# A nanobody against dCMP deaminase from Acetobacteraceae

The starting design is a 116-residue nanobody that meets loops and strands of its target, dCMP deaminase, with all three CDRs. Every structure and outcome here is computed, and none is measured.

Target: MHIADWSKHRTTKVGCVVVDDDRRIRVTGYNGFPRGVTDLPERLADRPTKLLLSVHAEANAVATAARSGVSLAGCTAYITHPPCAACAAVLVQAGIQRVVFQGQLRADWVDSEAAGRLIMDEAGVAWQRGAATET

Starting design: QLQLVESGGGLVQAGGSMRLSCAASGTSLTNYIGWHRQAPGKQRELVAKIFNDFTKYDDSVKGRFTISRDNTKNTVYLQMNSLKVEDTAVYYCAARAARNGGTEYWGQGTQVTVSS

The predicted pose of the binder on its target:
Amino acid sequence: MHIADWSKHRTTKVGCVVVDDDRRIRVTGYNGFPRGVTDLPERLADRPTKLLLSVHAEANAVATAARSGVSLAGCTAYITHPPCAACAAVLVQAGIQRVVFQGQLRADWVDSEAAGRLIMDEAGVAWQRGAATET
Amino acid sequence: QLQLVESGGGLVQAGGSMRLSCAASGTSLTNYIGWHRQAPGKQRELVAKIFNDFTKYDDSVKGRFTISRDNTKNTVYLQMNSLKVEDTAVYYCAARAARNGGTEYWGQGTQVTVSS
């Protein structure tokens, strides 16, 4: 089951799924505060604070794989938005060979996501937009 | 535009060896190349791939098959040793273009038949 249309939810439960060539899930990642950082309501309600304290699902997944000793080399990453430049770089360095993304980042991420595609293109990492769900 | 043409298939006895070739034209081969196969009534499955310095083999062919490339000839190879009847399939070469999100290109396939 792929990630559902999470644009209707306040909190995304799964934002990144990394699968191997046998379609087995190697790791998942979520947008949110890192392990041990408390989800205080005032932090979640204050957007500048929330953004500063949050880790993107892609980086979360790669860090989780590293913590668990799981190789992501040659795997495919399914993510809910086009990766920003930093996340694209992390996926590249993890050895991801293909990225499939849904949706769009907000307008304030346009340059970063374009840089992310440049990074993937030069690194030879394939990327594609997943099929959109019709209304 | 990248074009891929496989060759080297045919009939071989079980236990034998065969070398498949995949000639690329139009552009140079990229950092992703692979071999897939499709047996009658089955879905196409990965046999071996190279992505940068990472090589992956299907478990059923590990130790028997070797993927390689020769960039000077713009060619990908699959050396198949200790062939088994269950290796019978159409073998396809795949590669990606380095632009526009990495479009995948496929050859037309070459038949490999392993007889007992």

Numbering is sequential along each chain, without an antibody scheme. In CDR1, Asn31 hydrogen-bonds to the backbone of target Ala123. In CDR2, Lys49 forms a salt bridge with target Asp21, while Phe51 and Phe54 rest against target loops. In CDR3, Arg96 hydrogen-bonds to target Gln97, and Gly101 pairs with the backbone of target Trp127. Each trial modifies the incumbent, the best design so far.

## Trial 1: Y32I and F51Y

Tyr32 grazes target Gln97, and Phe51 lies against target Ile96 and Gln97. The edits bring a large predicted loss, and the binder cannot be placed reliably. The added hydroxyl may be hard to bury, but neither edit is isolated.

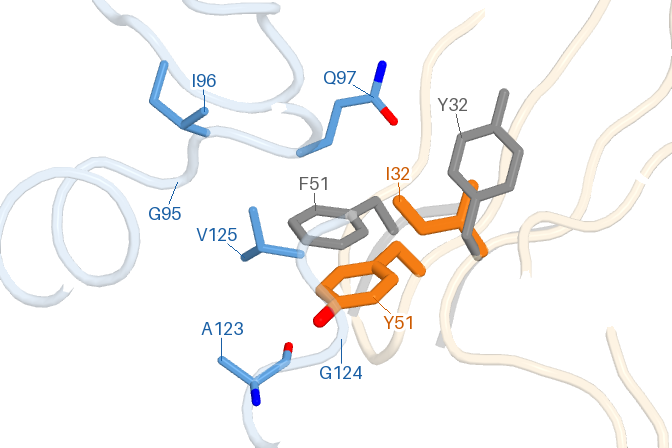
F51Y and Y32I overlaid on the earlier pose near target Ile96 and Gln97, with old side chains gray, new ones orange and target residues blue. Only one of the repeated predictions is pictured each time, with dashes for its possible hydrogen bonds; some don't hold up in repeat predictions, and the text doesn't count them.

## Trial 2: K56N and R96L

Lys56 contacts target Asp21, while Arg96 hydrogen-bonds to target Gln97 and touches Ala126. Predicted binding is weaker. The pose is uncertain, although leucine's inability to make arginine's hydrogen bonds may contribute.

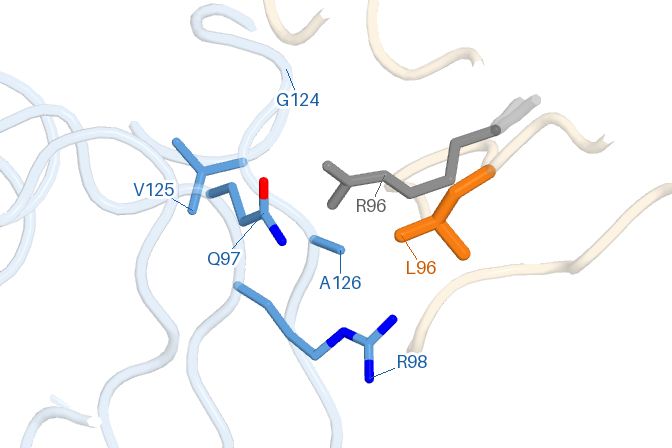
R96L near target Gln97 and Ala126.

## Trial 3: F51L and R96H

Phe51 and Arg96 both engage target Gln97. With both replaced, predicted affinity decreases sharply. No dependable pose emerges, perhaps because ring packing and arginine's reach are lost together.

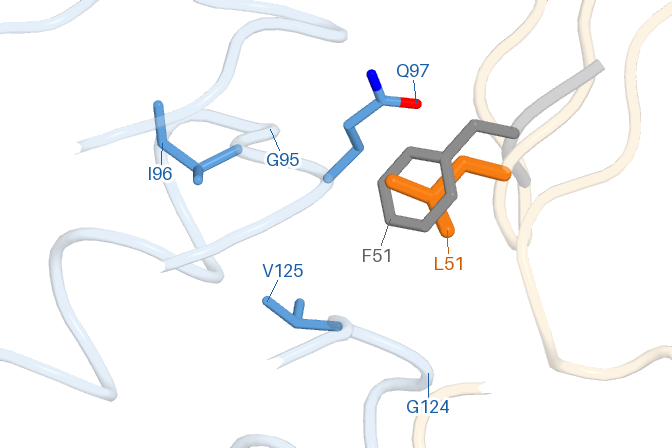
F51L near target Ile96 and Gln97.

## Trial 4: K56L and A98L

Lys56 sits against target Asp21, and Ala98 brushes target Asp121. The variant is far inferior by the score, and its placement is unresolved. Lost charge near Asp21 or added bulk in CDR3 could be responsible.

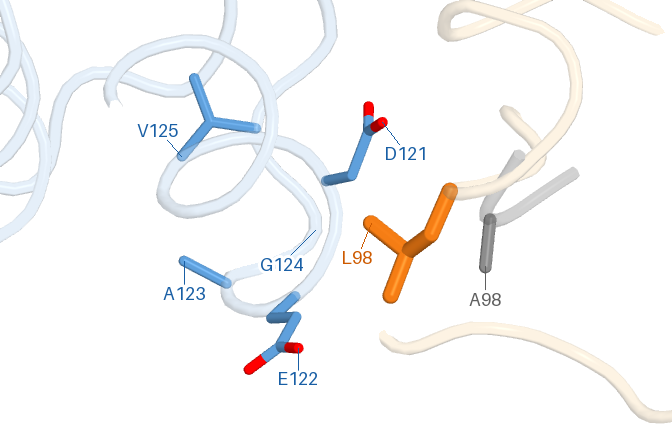
A98L overlaid on the earlier pose near target Asp121 and Gly124.

## Trial 5: F51T

Phe51, which covers target Ile96 and Gln97, changes alone. A large predicted loss follows, with no reliable pose. Small, polar threonine probably cannot replace the ring's broad packing surface.

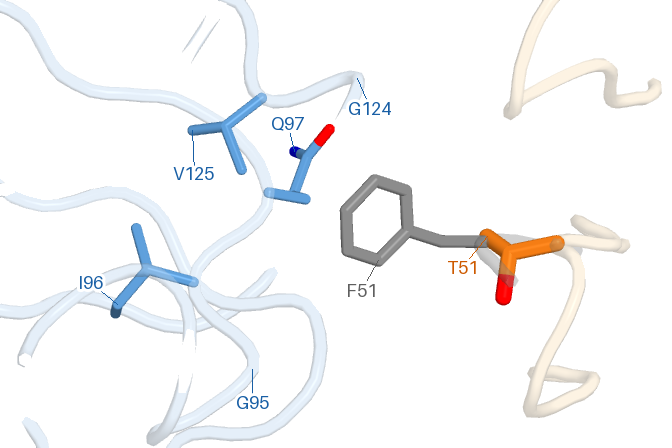
F51T overlaid on the earlier pose near target Ile96 and Gln97.

## Trial 6: F54Y

Phe54 rests on target Ala73 and Gly74. Predicted affinity increases, and this variant replaces the start as incumbent. Tyr54 keeps those contacts and hydrogen-bonds to target Asp21, suggesting that its hydroxyl suits the nearby carboxylate. Elsewhere, Arg96 gains a hydrogen bond to the backbone of target Gly124, while Lys49 loses one to target Gly74.

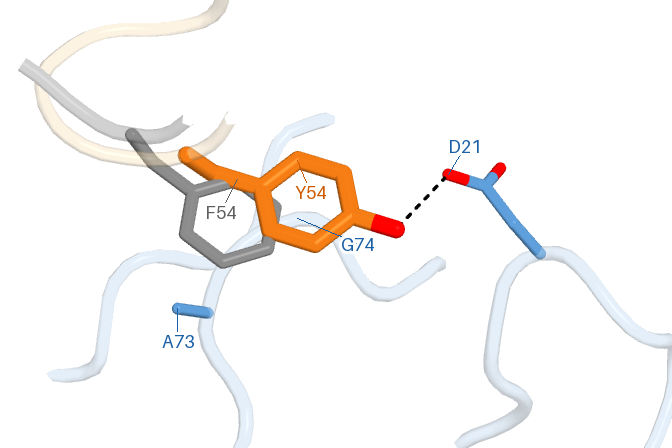
F54Y near target Asp21, Ala73 and Gly74.

## Trial 7: D53G and R99Y

Asp53 has no steady target contact, and Arg99 only skims target Asp121. Predicted binding is much weaker, and the pose is uncertain. Such sparse contacts do not explain the result.

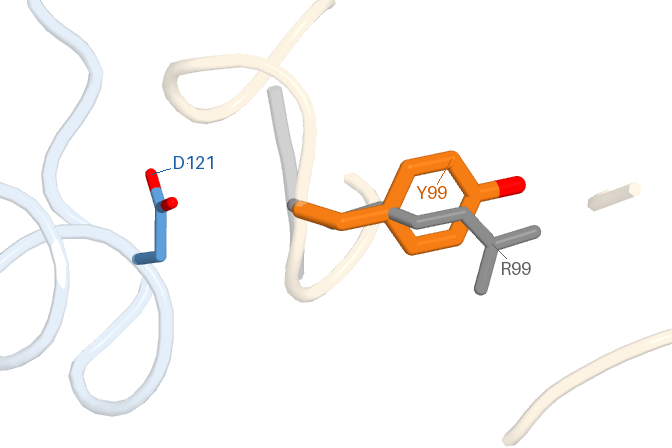
R99Y near target Asp121.

## Trial 8: R99H

Arg99, in marginal contact with target Asp121, now changes alone. Predicted binding is essentially unchanged, so the incumbent stays. Histidine makes the same faint contact, suggesting that arginine's charge contributes little.

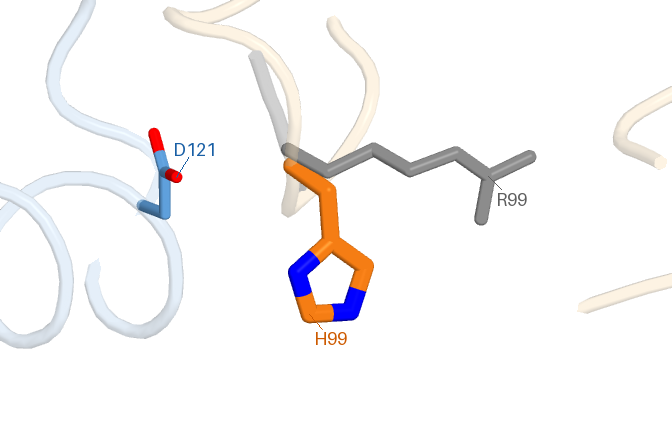
R99H near target Asp121.

## Trial 9: A98P and R99G

Ala98 and Arg99 both touch target Asp121 lightly. The pair yields a predicted gain and is carried forward. Pro98 settles against target Asp121 and Gly124, and Gly99 forms backbone-to-backbone hydrogen bonds with target Val125 and Trp127.

Neighboring contacts shift too. Asn100 now meets target Trp127, while it and Gly101 release their backbone bonds to Asp121. Arg96 loses its bond to Gly124 and approaches the like-charged target Arg98. Proline's rigidity and glycine's freedom may together fit CDR3 to the target strand.

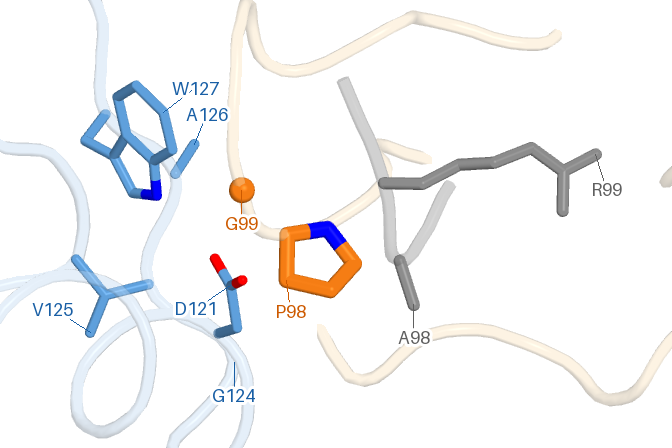
A98P and R99G near target Asp121, Val125 and Trp127, with the old binder overlaid on the new pose.

## Trial 10: I33A

Ile33 makes no persistent target contact. The variant is inferior by the score. Ala33 makes none either, but Asn31 and Tyr32 lose their packing against target Gly124 and Gln97. Isoleucine probably supports CDR1 from within.

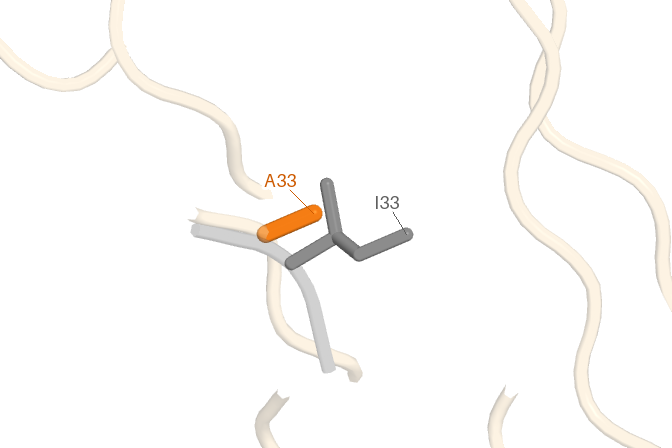
I33A, with no target residue close enough to draw.

## Trial 11: G99D

Gly99 bonds to the backbones of target Val125 and Trp127. Predicted affinity decreases steeply. Asp99 loses those bonds and merely grazes target Asp121, while Pro98 leaves target Gly124. The pairing may require glycine's geometry, and repulsion from Asp121 could add to the cost.

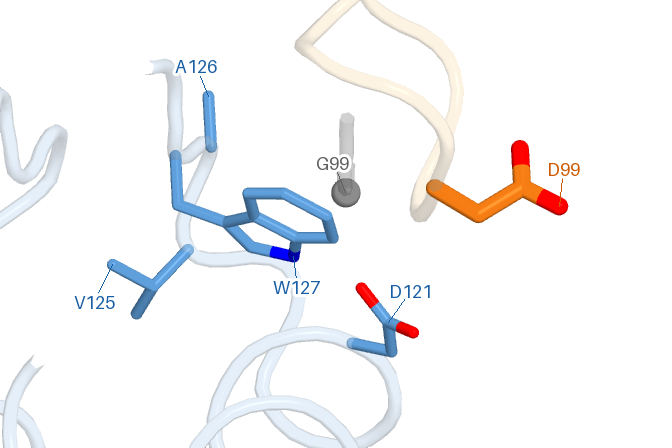
G99D near target Asp121, Val125 and Trp127.

## Trial 12: Y32D and Y54T

Tyr32 leans on target Gln97, while Tyr54 engages target Asp21, Ala73 and Gly74. The result is a large predicted loss. Asp32 hardly reaches Gln97, and Thr54 has no steady contact. Although Lys49 gains hydrogen bonds, Phe51 loses target Ile96 and Arg96 loses its bond to the Gln97 backbone. Removing both rings may unsettle the central patch.

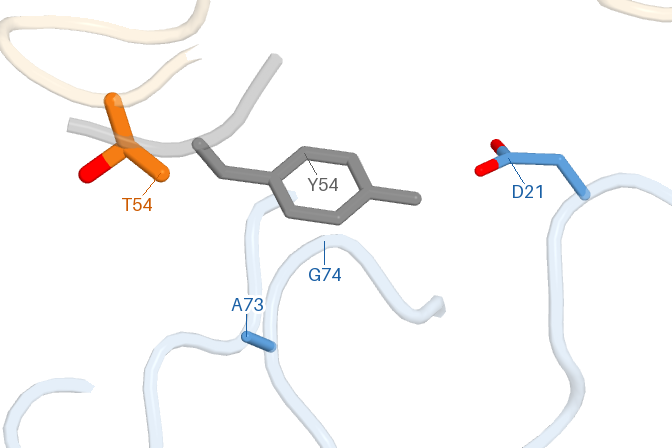
Y54T near target Asp21, Ala73 and Gly74.

## Trial 13: P98L

Pro98 fits against target Asp121 and Gly124. With leucine, predicted binding is weaker. Leu98 only brushes those residues and target Glu122, and Asn31 and Tyr32 lose packing. Proline's compact ring probably holds a better-fitting loop shape.

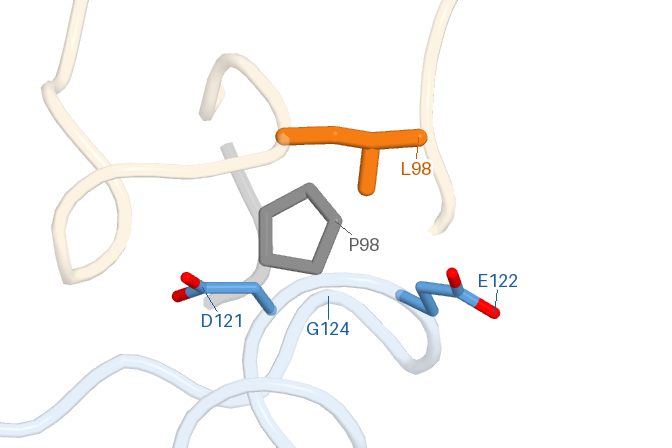
P98L near target Asp121, Glu122 and Gly124, with the old binder overlaid on the new pose.

## Trial 14: Y54A

Tyr54 hydrogen-bonds to target Asp21 and covers Ala73 and Gly74. Truncating it gives a predicted loss. Ala54 makes no lasting contact, and Lys56 leaves Asp21. Framework Leu46 now meets Asp21 and Lys49 regains its bond to Gly74, apparently without fully compensating.

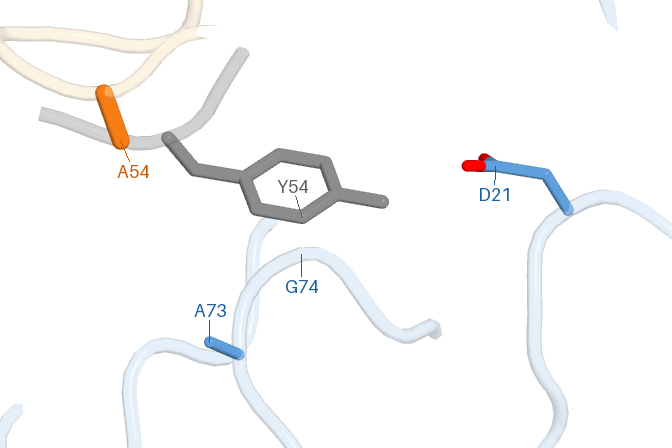
Y54A near target Asp21, Ala73 and Gly74.

## Trial 15: F51D and G101E

Phe51 contacts target Ile96, Gln97 and Gly124, while Gly101 pairs with target Trp127. The variant is far inferior by the score and has no trustworthy pose. Burying a carboxylate or disturbing the backbone pairing could each be costly.

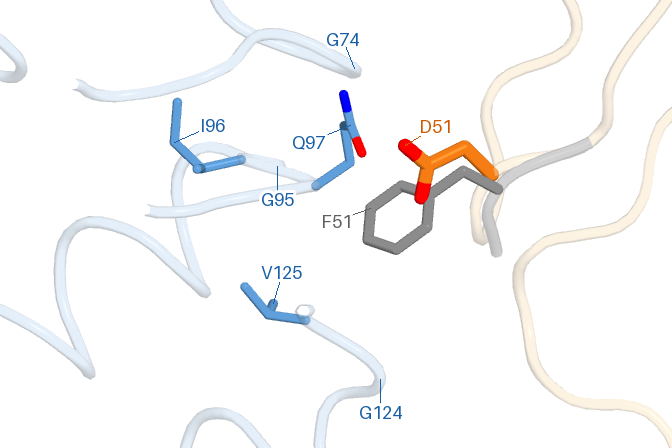
F51D overlaid on the earlier pose near target Ile96, Gln97 and Gly124.

## Trial 16: Y54T and N100Y

Tyr54 engages target Asp21, Ala73 and Gly74, and Asn100 lies against target Trp127. Predicted binding is stronger, and both edits enter the incumbent. Tyr100 keeps the Trp127 contact, while Thr54 retains only Ala73. Leu46 replaces Lys56 against Asp21, Lys49 bonds to Gly74, and binder Asp58 nears the like-charged target Asp22. Aromatic packing against tryptophan may outweigh the loss of Tyr54, although neither edit is tested alone.

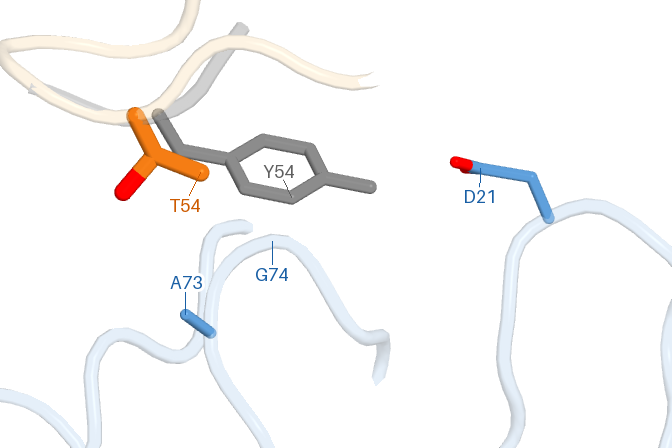
Y54T beside target Asp21, Ala73 and Gly74.

## Trial 17: Y100L and G101A

Tyr100 rests against target Trp127, and Gly101 bonds to its backbone. Predicted affinity decreases greatly, leaving the pose unresolved. The missing ring, a methyl group restricting the backbone, or both may be responsible.

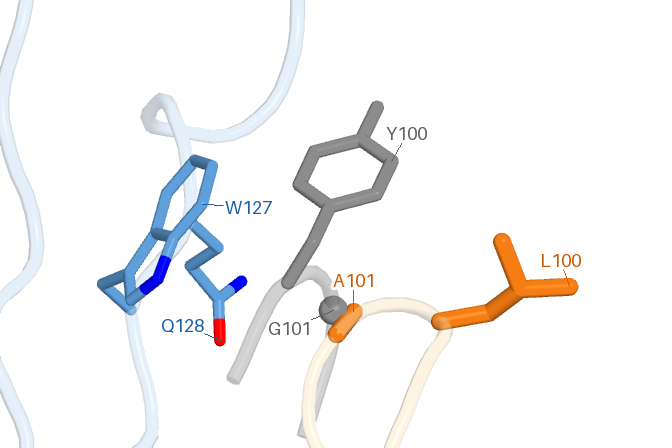
Y100L and G101A overlaid on the earlier pose near target Trp127 and Gln128.

## The final design and what the target favors

The best design comes from trial 16 and carries F54T, A98P, R99G and N100Y relative to the start. It is far superior to the start by the score, and its interface is predicted with confidence.

Final design: QLQLVESGGGLVQAGGSMRLSCAASGTSLTNYIGWHRQAPGKQRELVAKIFNDTTKYDDSVKGRFTISRDNTKNTVYLQMNSLKVEDTAVYYCAARAPGYGGTEYWGQGTQVTVSS

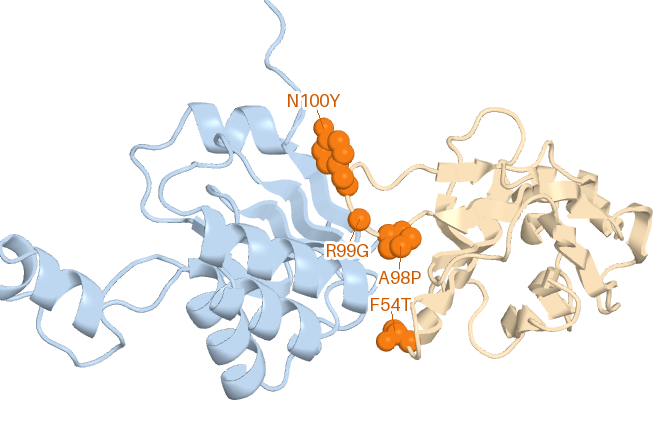
The final complex, with the target pale blue, the binder pale orange and side chains that differ from the start as orange spheres.

The predictions favor a CDR3 that pairs its backbone with target Val125 and Trp127. Proline at binder position 98 and glycine at 99 are each supported by single edits. Tyrosine at 100 and glycine at 101, both engaging Trp127, are favored on the evidence of paired edits.

Around target Ile96 and Gln97, the models prefer the ring of Phe51, probably aided by aromatic Tyr32 and hydrogen-bonding Arg96, with Ile33 as indirect support. Lys49 supplies a salt bridge to target Asp21, though it is never varied. Position 54 depends on context: tyrosine outranks phenylalanine and alanine, yet threonine is accommodated alongside Tyr100.

The predictions disfavor a small polar residue at 51, alanine at 33, leucine at 98 and aspartate at 99. Overall, they favor a binder that lays rings against this surface and brings its own backbone close enough to hydrogen-bond with the target's.